Engineer: The target is an endonuclease from Glossina, possibly a single domain of it: MQFMTFLFSIILLLTTQSNGVLTSCQFKEHEIRSEWRLILQEEANGTLGLLRENSVADGSVLHMICNSSDVTQLLCTNGKFNIPLPLPHCSNPLKPQLQETHHFYCPYKAYCVGFEFSCNNDNYFVTAYRTCFDHERMRAVYTANEAYPYVMRRPDKLLFNPDNIFTLNFFSAYNKRGIYARFCELLGAEQPFMSYNEQERRIDRGHLTPVADFMTNNMMSATFKLINAIPQFHSINGGNWNILEEWARNPINTPAKVCNGALSFVLELPNSSNQYVAMYLKGRMIPIPLWTFKVVLNSRGVRTVFLQYNNIHDRTAPNIPIDNCISVPCPSNLIVNNSIFNGYTVCCEQQHFMKKNLPNLEKYC

The starting design is a 69-residue minibinder: GMLPVGPDDRQRAFEDYLAYHDGKIVLRESFEAIKNIILASVPGSDKSSDDDLQDSVGTYLEEFEEMVQ

How does it sit?

Analyst: All the structures and outcomes here come from computation, not from measurement. Residues numbered up to 69 are the binder's, and higher numbers are the target's. The binder's second and third helices cover a hydrophobic patch formed by Leu159, Pro162, Leu168 and Phe171. Gln54 hydrogen-bonds to the Phe160 backbone, while third-helix aspartates pair with Lys157, Lys176, Arg202 and Arg205.

Engineer: What does Arg28Gly/Glu65Lys do?

Analyst: Arg28, on the second helix, grazes Gln97, Asn161, Asp163 and Asn164; Glu65, on the third, rests against Leu168. The variant ranks about level with the start, which remains the current lead. Gly28 makes a backbone hydrogen bond with Asp163 and Lys65 still meets Leu168, but Leu61 leaves Phe171, so gains and losses may cancel.

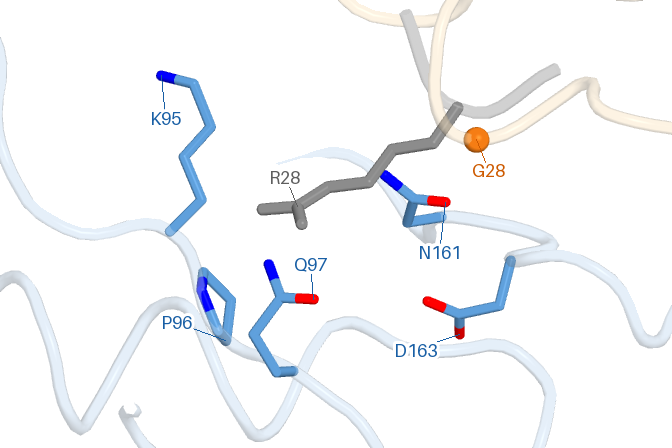
Arg28Gly near target Gln97, Asn161 and Asp163, with the old side chain gray, the new residue orange and target residues blue. Only one of the repeated predictions is pictured each time, with dashes for its possible hydrogen bonds; the text counts only contacts that most of the models share.

Engineer: And Phe31Ile?

Analyst: Phe31 lies on the second helix against Leu159 and Pro162. This variant scores far above the start and becomes the current lead. Ile31 keeps both partners and adds Phe171, while Val57 now reaches Leu159. The compact, branched side chain probably fits this hydrophobic patch better than the bulky ring.

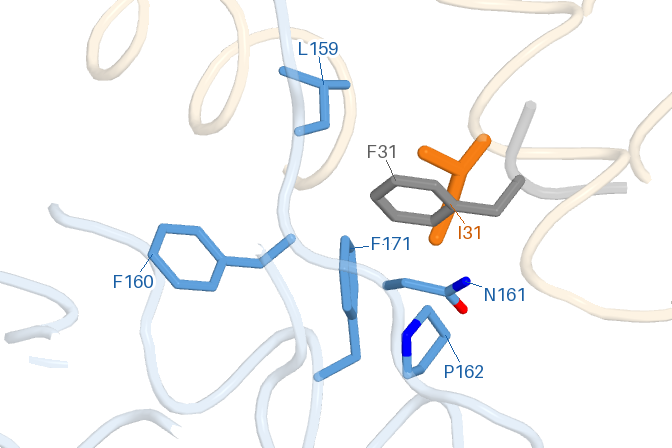
Phe31Ile among target Leu159, Pro162 and Phe171.

Engineer: What about Glu63Gln, on the third helix?

Analyst: In the current lead, Glu63 forms a salt bridge with Arg177. The mutation ranks far lower. Gln63 finds no lasting partner on the target, and since it is nearly the same size as glutamate, the missing charge is the likely cause.

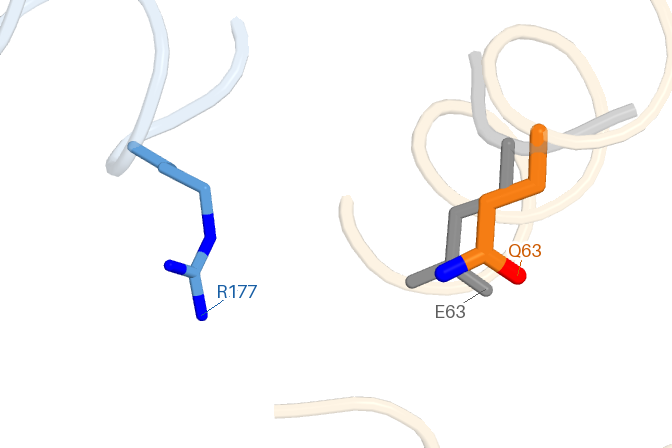
Glu63Gln beside target Arg177.

Engineer: How does Leu53His/Asp55Gln fare?

Analyst: On that same helix, Leu53 touches Lys157 and Leu159, while Asp55 pairs with Arg205 and hydrogen-bonds to the Lys176 backbone. The pair scores far below the current lead. The variant cannot be placed reliably on the target, so its contacts are unknown. Losing either the hydrophobic packing or the charge could be responsible.

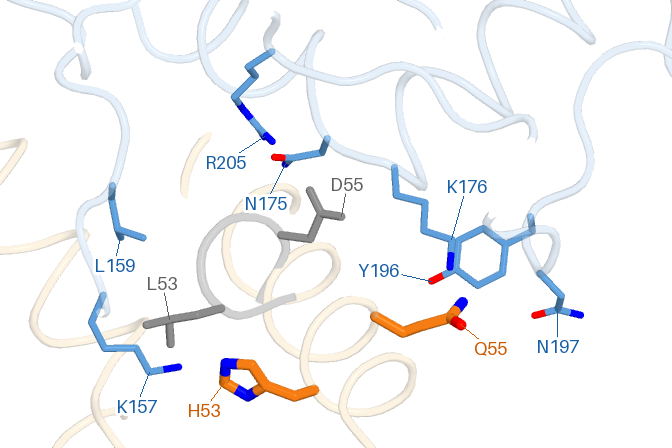
Leu53His/Asp55Gln overlaid on the earlier design's pose, near target Lys157, Leu159, Lys176 and Arg205.

Engineer: What happens with Arg28Gly alone?

Analyst: Arg28 now leans on Asn161, and replacing it ranks lower than the current lead. The glycine backbone hydrogen-bonds to Asn161, but elsewhere Asp51 loses its salt bridge to Arg202. That may explain the drop, as may glycine's tendency to loosen a helix.

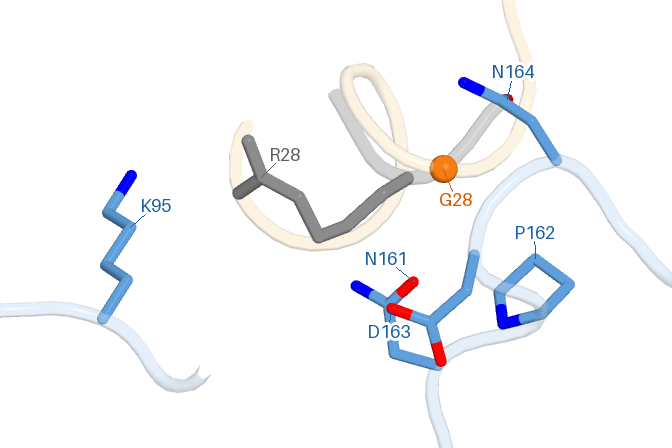
Arg28Gly near target Asn161, Pro162, Asp163 and Asn164.

Engineer: And Ser48Val, in the loop before the third helix?

Analyst: Ser48 hydrogen-bonds to Lys157 through its backbone. Valine scores above serine here and is carried forward. The backbone bond persists, and farther along Glu62 gains a salt bridge with Arg177. The local contacts don't explain the gain.

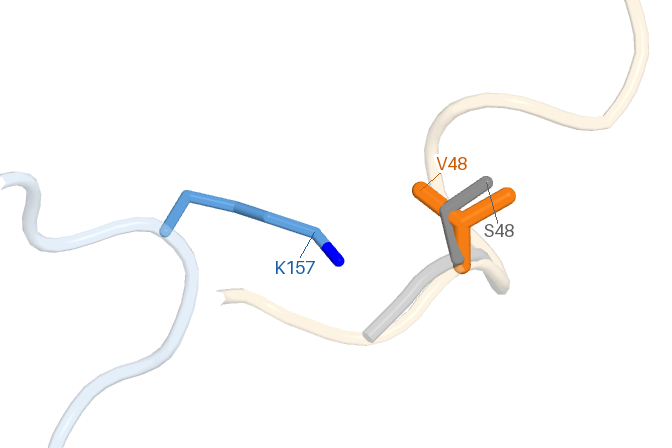
Ser48Val beside target Lys157.

Engineer: What comes of Arg28Gly/Thr59Asp?

Analyst: Arg28 still rests on Asn161, and Thr59, on the third helix, only brushes Asn175 and Arg177. The variant ranks higher, so both mutations join the current lead. Gly28 makes little contact, whereas Asp59 hydrogen-bonds to Asn175 and forms a salt bridge with Arg177. Since Arg28Gly alone ranks lower in an earlier background, the aspartate is the likelier contributor, though no variant isolates it.

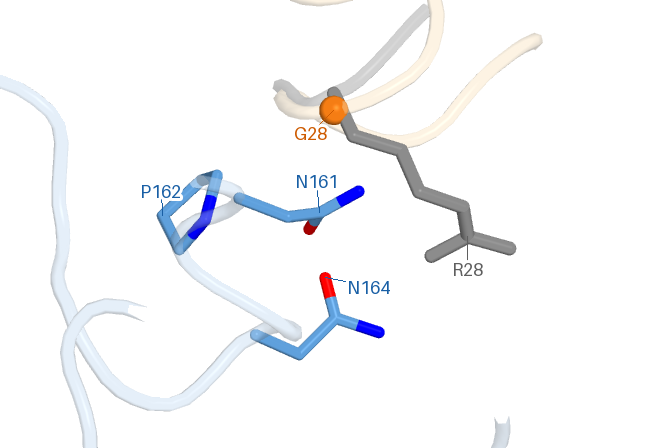
Arg28Gly near target Asn161, Pro162 and Asn164.

Engineer: How about Tyr20Ile/Leu39Gln?

Analyst: Tyr20, on the first helix, skims Leu168, and Leu39, on the second, lies against Lys157. Together the mutations score below the current lead. Ile20 has no stable target contact, Gln39 still meets Lys157, and the bridge from Asp51 to Arg202 disappears. Either mutation might disturb the binder's own packing, but their effects can't be separated.

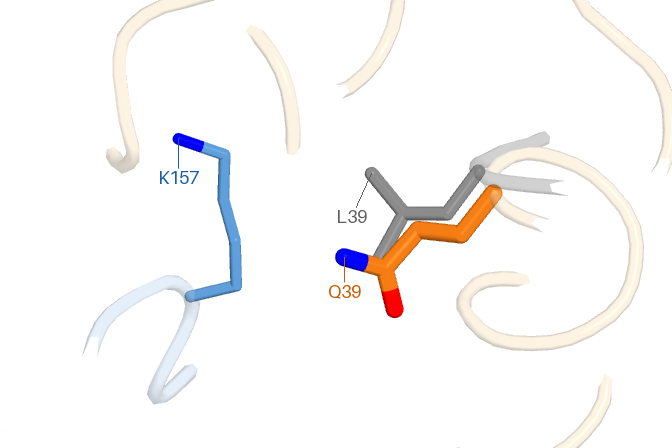
Leu39Gln beside target Lys157.

Engineer: What does Val48Gln do?

Analyst: Val48 holds Lys157 by a backbone hydrogen bond. With glutamine, the design ranks far lower. That bond survives, but the salt bridges from Asp50 to Lys157 and from Asp51 to Arg202 go, although Asp52 gains one with Lys176. Serine, valine and glutamine all make the same backbone bond, so the side chain may act through loop shape, positioning the acids that follow.

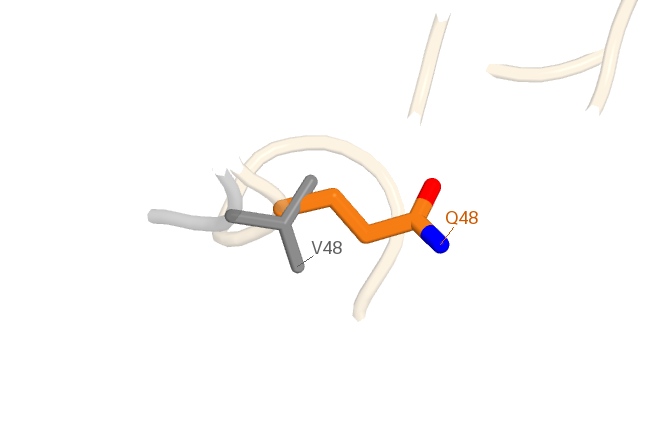
Val48Gln, with no target residue near enough to be shown.

Engineer: And Asp50Ser/Glu62Leu, both on the third helix?

Analyst: Asp50 lies against Lys157, pairing with its charge and hydrogen-bonding to its backbone, while Glu62 hardly reaches Ser172. The variant scores about even with the current lead and isn't kept. Ser50 preserves the backbone bond, and Leu62 settles against Ser172. Asp51 gains a bridge to Arg205 as Asp59 loses its bridge to Arg177, so the changes may offset each other.

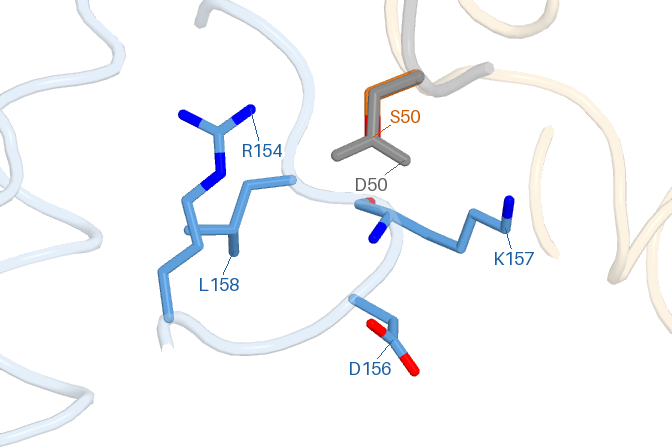
Asp50Ser near target Arg154, Asp156, Lys157 and Leu158.

Engineer: What about Asp50Trp?

Analyst: It replaces the same aspartate, with the same hold on Lys157, and scores far below the current lead. Trp50 spreads over Arg154, Asp156 and Lys157 but makes neither the salt bridge nor the hydrogen bond. Taken with the serine variant, this suggests that a small side chain able to bond to the backbone matters more than added surface.

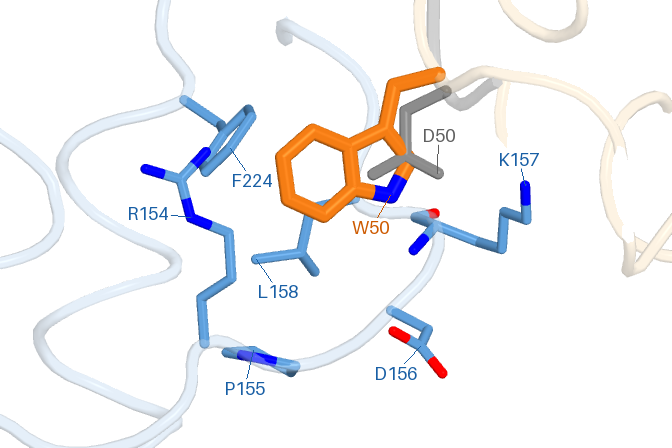
Asp50Trp among target Arg154, Asp156, Lys157 and Phe224.

Engineer: How does the charge reversal Asp51Arg come out?

Analyst: Asp51 pairs with Arg202 but also sits near the negative Asp204. The ranking is essentially unchanged, and aspartate stays. Arg51 mirrors the arrangement, pairing with Asp204 while lying against the positive Arg202. Either charge seems to meet both attraction and repulsion.

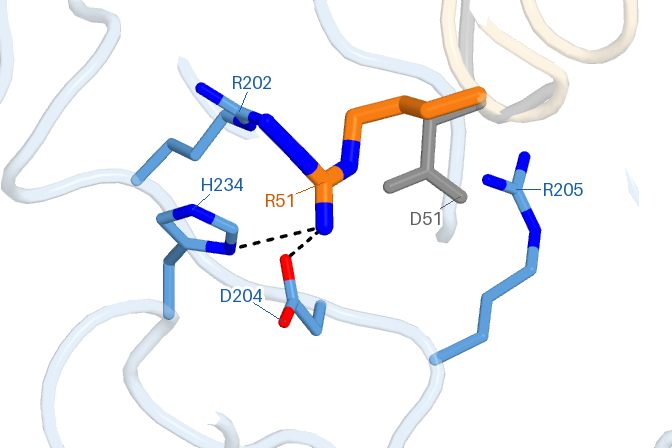
Asp51Arg near target Arg202, Asp204 and Arg205.

Engineer: And Leu27Ala/Asp50Leu?

Analyst: Leu27, on the second helix, covers Pro162 and Leu168, and Asp50 holds Lys157. This variant ranks far lower than the current lead. Its placement is too uncertain to read contacts from. Alanine offers less hydrophobic surface and a leucine side chain cannot hydrogen-bond, so either could contribute.

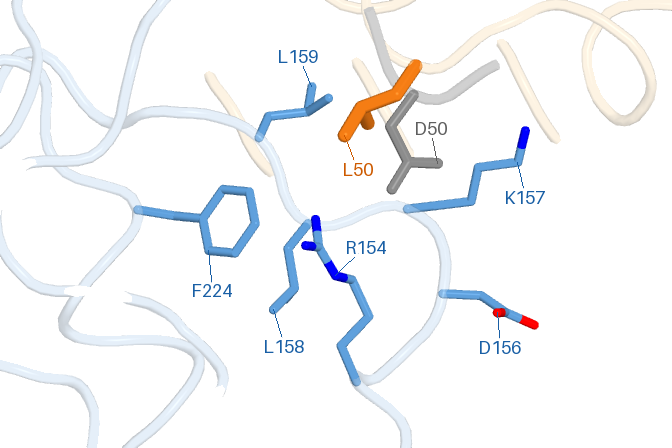
Asp50Leu with target Arg154, Asp156, Lys157 and Leu159.

Engineer: What happens with Gly28Ser/Glu65Arg?

Analyst: Gly28 is just within reach of Asn161 and Pro162, and Glu65 rests on Leu168. The pair scores on a par with the current lead, which stands. Ser28 stays marginal, while Arg65 keeps Leu168 and adds a hydrogen bond to Asn169. Ile31 loses touch with Leu159, perhaps offsetting that addition.

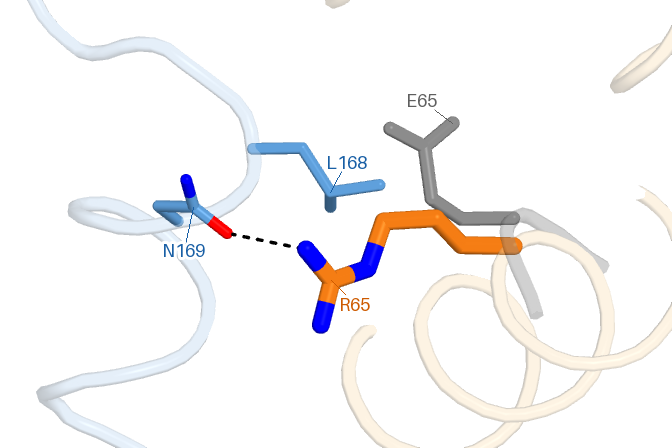
Glu65Arg beside target Leu168 and Asn169.

Engineer: What about Gln54Tyr?

Analyst: From the third helix, Gln54 nestles among Leu159, Phe160, Phe171 and Arg205 and hydrogen-bonds to the Phe160 backbone. Tyrosine puts the design far below the current lead. It retains only Phe171 and Arg205, and the binder shifts, drawing Leu27 off Leu168 and Ile31 off Leu159. The ring is probably too large for the site and unable to reproduce the amide's bond.

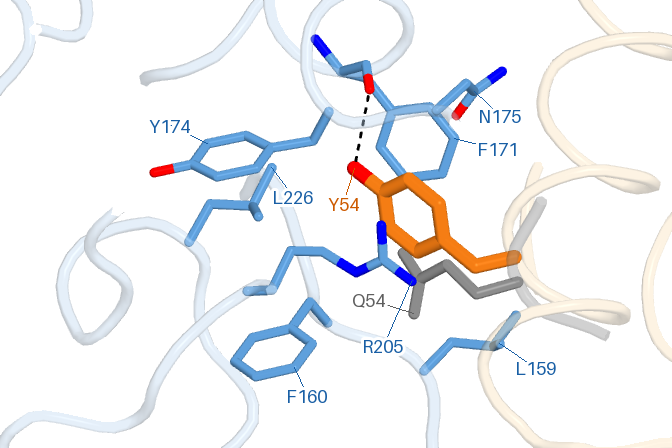
Gln54Tyr among target Leu159, Phe160, Phe171 and Arg205.

Engineer: Which design ranks highest overall?

Analyst: The one carrying Arg28Gly/Phe31Ile/Ser48Val/Thr59Asp: GMLPVGPDDRQRAFEDYLAYHDGKIVLGESIEAIKNIILASVPGSDKVSDDDLQDSVGDYLEEFEEMVQ

It scores far above the start, and its interface is predicted with confidence.

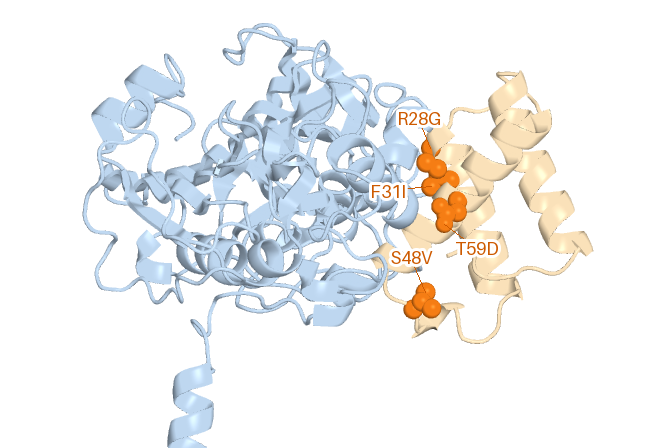
The final complex, with the target pale blue, the binder pale orange and side chains that differ from the start as orange spheres.

Engineer: So what does this target want from a binder?

Analyst: The predictions favor an aliphatic center over the target's Leu159, Pro162, Leu168 and Phe171. The clearest case is isoleucine over phenylalanine at binder position 31, with Leu27, Leu53, Val57 and Leu61 completing the surface. They also favor side chains that hydrogen-bond to the target's backbone: Gln54 to Phe160, and a small polar residue such as Asp50 to Lys157.

Acids are preferred facing Arg177, at position 63 and probably 59, and Asp55 plausibly serves the same role for Arg205. Valine is the best of the residues tried at loop position 48. Position 51 accepts either charge, and 65 appears tolerant too, though it changes only in paired mutations. The things to avoid are bulky rings at 31, 50 and 54, glutamine at 48, and neutralizing Glu63.